Interface mutations in a minibinder designed against Cas2

The starting design is a 76-residue minibinder modelled against the bacterial CRISPR-associated endoribonuclease Cas2.

Target sequence: MDNWDFLDEDFEKEIFEDNFTVIIIYDIISNKRRTQLSKLLSAFGFRIQKSAFECLLTREKYKLLIEKIDRYAKPEDLIRIYRLNQNVVTQIYGEKLENENEMYYFF

Starting design: MEEIEFSTEELEKIAEIAKNLAKKEGATKIRIIVGQDMEDPNILILIVLYDDKDGRERVGLQRIGKEEVKKILESH

The binder's first strand runs along the edge of a target sheet, where binder Ile30, Ile32 and Val34 form backbone hydrogen bonds with target Tyr93, Gln91 and Val89. Binder Gln36 and Met38 continue the pairing to target Asn85 and Arg83. The first helix lies over this seam, while the second and third strands cover target Ile23, Ile25, Ile48, Gln49, Tyr82 and Leu84. All structures here are predicted, and every binding outcome is computed from their interfaces rather than measured. Mutations are always in the binder, and each mutant is built from, and compared with, the best design so far.

1. The Ile30Asn/Val34Leu/Met38Glu mutant is predicted to bind far less tightly. All three positions keep their backbone bonds to the target, but the pose shifts and binder Thr8 loses its hydrogen bond to target Asn87. Placing polar side chains against target Tyr93 and Phe20 may be costly, although no single mutation can be blamed.

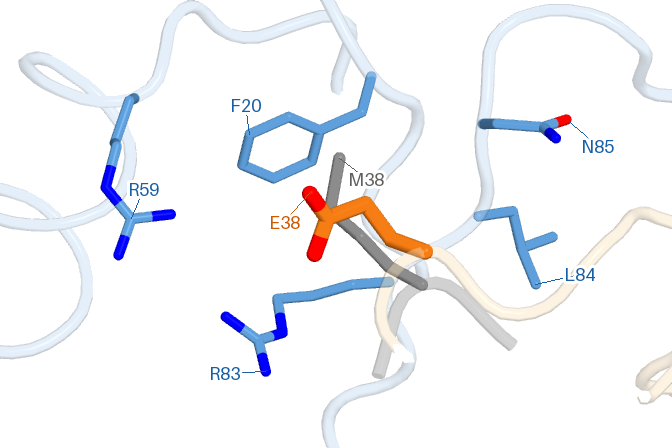
Met38Glu near target Phe20, Arg83 and Leu84, with the old side chain gray, the new one orange and target residues blue. Dashes in these pictures mark polar contacts in a single prediction; the text counts only contacts that most of the models share.

2. Leu61Ala/Arg63Ile modifies the third strand, and predicted affinity holds steady. Ala61 still touches target Tyr82, whereas Ile63 gives up the arginine's contact with that ring. Binder Ile45 now reaches it, perhaps compensating. Neither long side chain appears essential, and the starting design is retained.

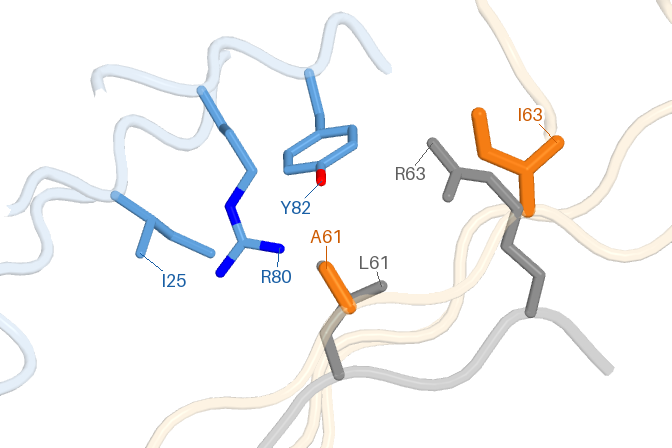
Leu61Ala/Arg63Ile beside target Ile25, Arg80 and Tyr82.

3. For Glu2Met, the predicted effect on binding is neutral. The glutamate, in the binder's N-terminal loop, forms a salt bridge with target Arg59, while methionine finds no stable partner. That bridge probably contributes little, as is common for ion pairs exposed to water. The mutation is not kept.

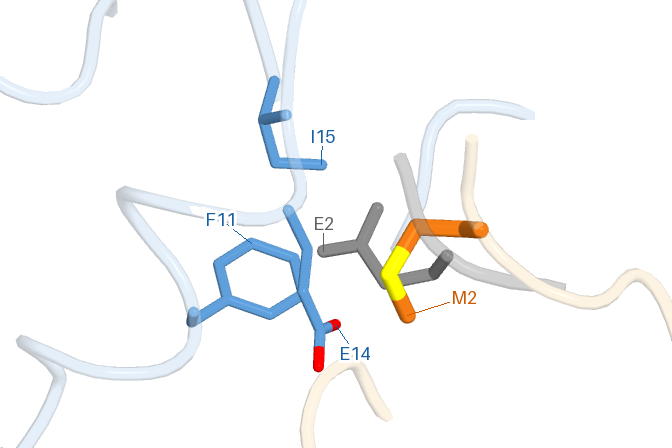
Glu2Met near target Phe11, Glu14 and Ile15, with the old binder laid onto the new pose.

4. If we introduce Ala15Phe, the model shows essentially unchanged binding. From the first helix, alanine touches target Gln91, and the ring extends this to Val89 and Thr90. However, binder Leu11 loses target Asn87 and Val89, and Thr8 loses its hydrogen bond. The added bulk seems to trade one helix contact for another, and alanine stays.

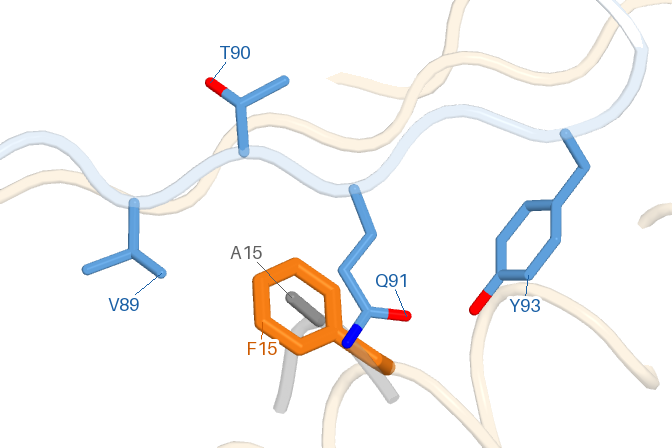
Ala15Phe beside target Val89, Thr90, Gln91 and Tyr93.

5. The Glu3Tyr/Phe6Lys/Gly35Leu mutant loses much of its predicted affinity, and the model cannot place it reliably. In the starting design, Glu3 grazes target Asn85, the Phe6 backbone bonds to Asn87, and Gly35 sits in the paired strand close to Leu84 and Val88. Leucine may be too large for that space, though the other mutations could contribute.

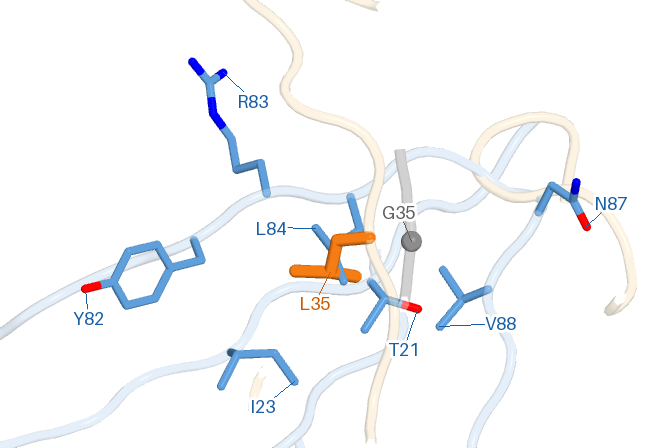
Gly35Leu among target Ile23, Leu84 and Val88, with the mutant laid onto the earlier design's pose.

6. The sequence containing Ile32Pro is predicted to bind more loosely. Isoleucine pairs its backbone with target Gln91 and rests against Tyr93, and proline keeps neither interaction. The pose shifts, and helix residues Ala15 and Lys19 lose the same target residues. Proline has no amide hydrogen to donate, which plausibly explains the break in strand pairing.

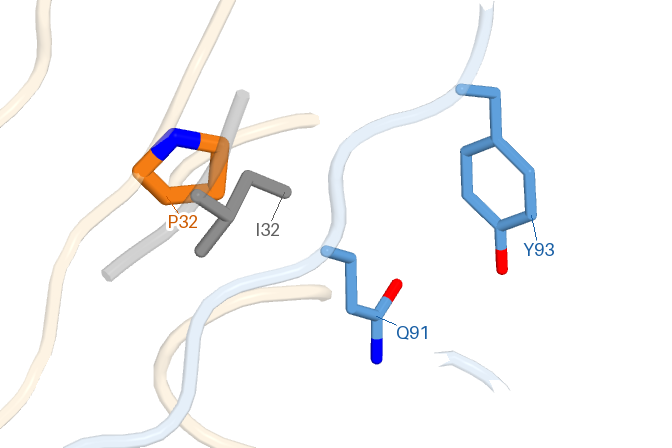
Ile32Pro beside target Gln91 and Tyr93.

7. The Ile4Met/Val34Ile/Ile45Phe mutant is expected to bind less tightly than the best design so far. Each new side chain adds packing: Met4 on target Asn87, Ile34 on Val89, and Phe45 on Tyr82 alongside the existing Leu84 contact. Yet binder Thr8 and Leu11 both lose Asn87. The larger residues may disturb the seating of the helix, but the contacts do not settle the cause.

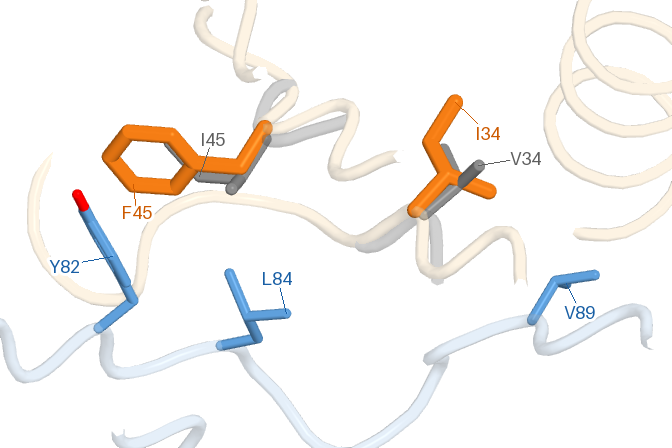
Val34Ile/Ile45Phe near target Tyr82, Leu84 and Val89.

8. With Thr28Arg/Leu49Gln, predicted affinity falls sharply, leaving no dependable pose. Thr28 originally touches target Glu95, and Leu49, in the second strand, lies against Ile48 and Gln49. An amide probably suits the nonpolar Ile48 poorly, although its effect cannot be separated from that of the arginine.

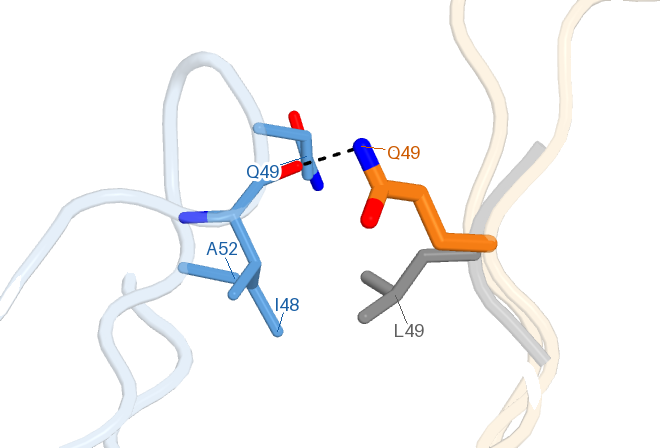
Leu49Gln near target Ile48, Gln49 and Ala52.

9. For Arg31Lys/Glu57Gly, the computed binding outlook is negative. Lys31 gains a salt bridge with target Glu54 and touches Thr90 and Ile92, but loses the arginine's contact with Ile48. Gly57 gives up the glutamate's packing and its hydrogen bond to the target Lys50 backbone, and binder Ile33 leaves target Ile23. The new ion pair apparently cannot repay these losses.

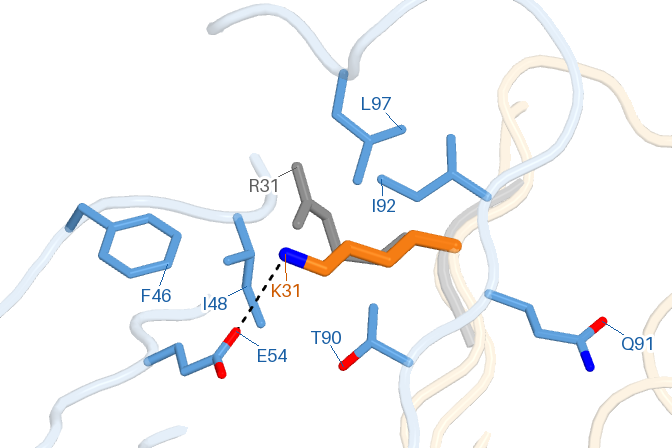
Arg31Lys near target Ile48, Glu54, Thr90 and Ile92, with the old binder laid onto the new pose.

10. If we introduce Asp37Gly/Ile47Lys, predicted binding is far looser and the binder's placement becomes uncertain. Asp37 is a loop residue that only brushes target Arg83, whereas Ile47 lies against Ile23 on the face of the sheet. Burying a charge there is the likelier problem, though glycine could also loosen the loop.

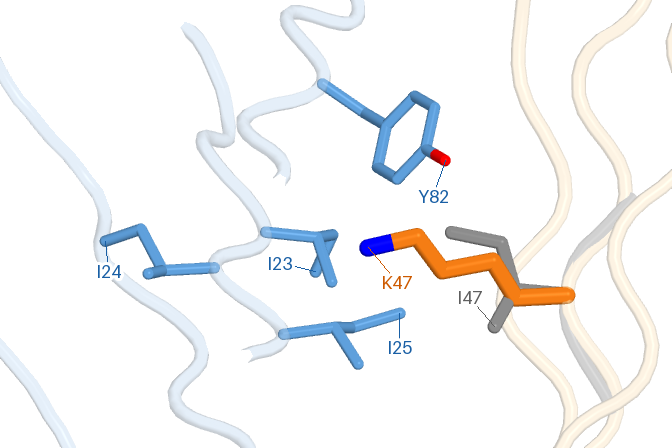
Ile47Lys near target Ile23, Ile25 and Tyr82, with the mutant laid onto the earlier design's pose.

11. The Ile30Val/Leu49Asp mutant loses predicted affinity. Val30 preserves the backbone bond and packing with target Tyr93, but Asp49 keeps only Gln49 and loses Ile48. Binder Arg31 exchanges target Ile48 and Ile92 for a salt bridge with Glu54, and Ile33 loses Ile23. New hydrogen bonds to target Gln91 do not rescue the design, again suggesting that position 49 needs nonpolar packing.

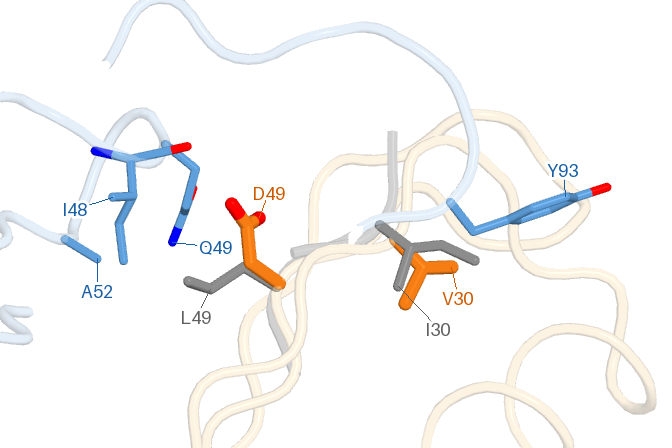
Ile30Val/Leu49Asp near target Ile48, Gln49, Ala52 and Tyr93.

12. The sequence containing Leu61Pro is predicted to bind more tightly. Proline keeps the contact with target Tyr82 and adds Ile25, while binder Ile45 also reaches Tyr82. Its compact ring may fill this site better than leucine or the earlier alanine, and unlike position 32, it has no backbone bond to the target to lose. This becomes the best design so far.

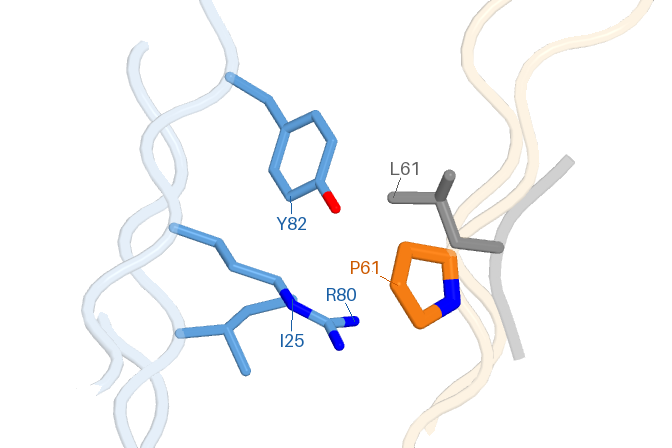
Leu61Pro beside target Ile25, Arg80 and Tyr82.

13. The Ala15Arg/Met38Phe mutant is predicted to bind less tightly than the Pro61 design. Arg15 adds a hydrogen bond to target Gln91 and packing on Val89, and Phe38 exchanges target Asn85 for Leu84 while keeping Phe20 and Arg83. Meanwhile, binder Thr8, Glu12 and Glu39 lose contacts with target Asn87, Val89 and Arg83, respectively. Either substitution may be crowding its neighbours, and both are discarded.

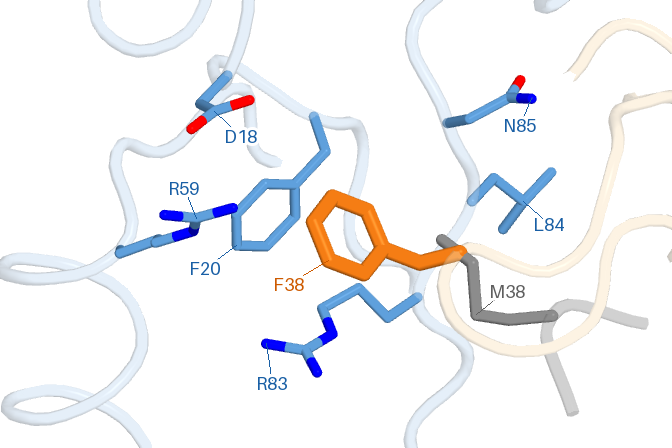
Met38Phe near target Phe20, Arg83, Leu84 and Asn85.

14. Through Lys29Val/Gly35Ala/Leu49Phe, predicted affinity rises. Val29 settles on target Tyr93, which lysine only grazes, and Ala35 makes firm contact with Leu84 and Val88. Phe49 retains target Ile48 and Gln49 and extends to Ala52, although binder Ala15, Ile30 and Val34 lose some packing. The result fits room for a methyl group at 35 and a nonpolar preference at 49, without isolating either. All three mutations are carried forward.

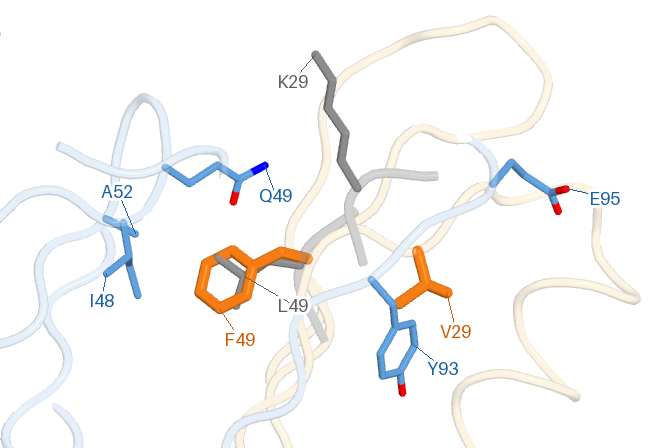
Leu49Phe/Lys29Val near target Ile48, Gln49, Ala52 and Tyr93.

15. For Glu5Pro, the predicted binding outlook is neutral. Neither residue at this N-terminal loop position makes lasting contact with the target, which probably explains the indifference. Binder Glu57 loses its packing on target Lys50 without evident cost, and Glu5 is retained.

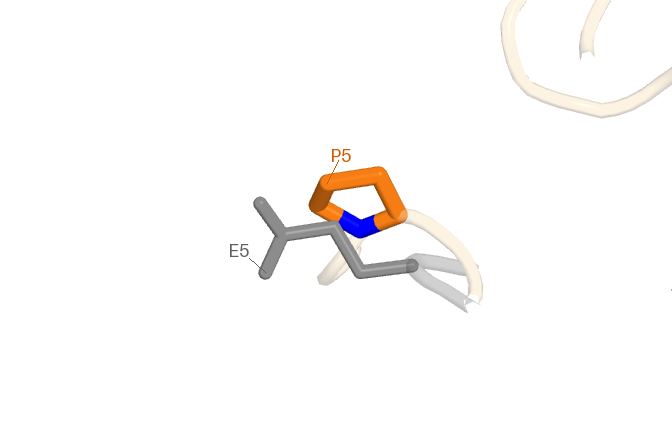
Glu5Pro, with no target residue close enough to be drawn.

16. If we introduce Gln36Ser/Met38Leu, the model predicts tighter binding. Both positions preserve their backbone bonds, to target Asn85 and Arg83 respectively. Leu38 keeps methionine's contacts with target Phe20, Arg83 and Leu84 and adds Asn85. A medium-sized aliphatic side chain may suit this site better than glutamate or phenylalanine, though serine could share the credit. Both mutations are kept.

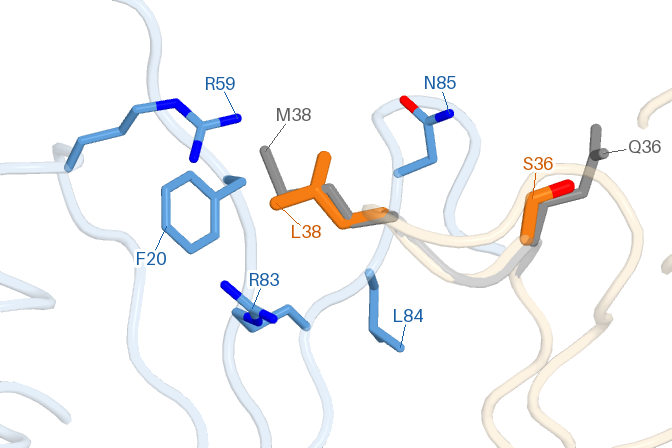
Met38Leu/Gln36Ser near target Phe20, Arg83, Leu84 and Asn85.

The best design overall carries Lys29Val/Gly35Ala/Gln36Ser/Met38Leu/Leu49Phe/Leu61Pro. Its interface is modelled with confidence, and it is predicted to bind far better than the starting design.

Final design: MEEIEFSTEELEKIAEIAKNLAKKEGATVIRIIVASDLEDPNILILIVFYDDKDGRERVGPQRIGKEEVKKILESH

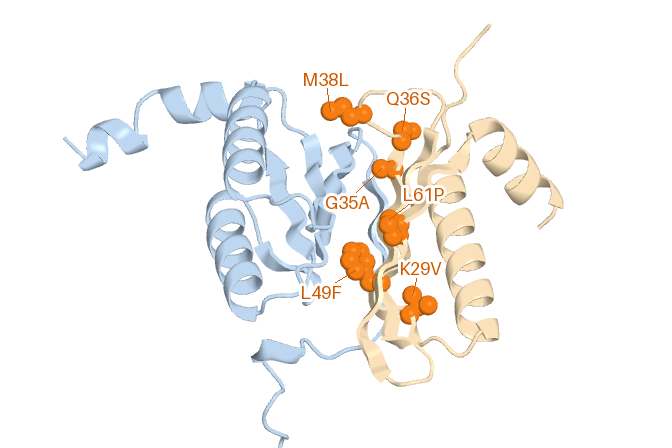
The final complex, with the target pale blue, the binder pale orange and side chains that differ from the start as orange spheres.

Against this target, the predictions favor an unbroken strand pairing, from binder positions 30, 32, 34, 36 and 38 to target Tyr93, Gln91, Val89, Asn85 and Arg83. Around it they favor closely fitted nonpolar side chains: valine at 29 against Tyr93, alanine at 35 against Leu84 and Val88, and leucine at 38 against Phe20. Across the sheet face, the preferred design has isoleucines at 33 and 47 over Ile23, phenylalanine at 49 over Ile48 and Ala52, and proline at 61 against Ile25 and Tyr82. It also retains Arg31, Glu57 and the Thr8 hydrogen bond to target Asn87.

The predictions disfavor proline at 32 in the paired strand. Less certainly, because these mutations come in combinations, they disfavor polar or charged side chains at 38, 47 and 49, and bulky ones at 35 and 38. Extra salt bridges and hydrogen bonds appear to be poor substitutes for nonpolar packing.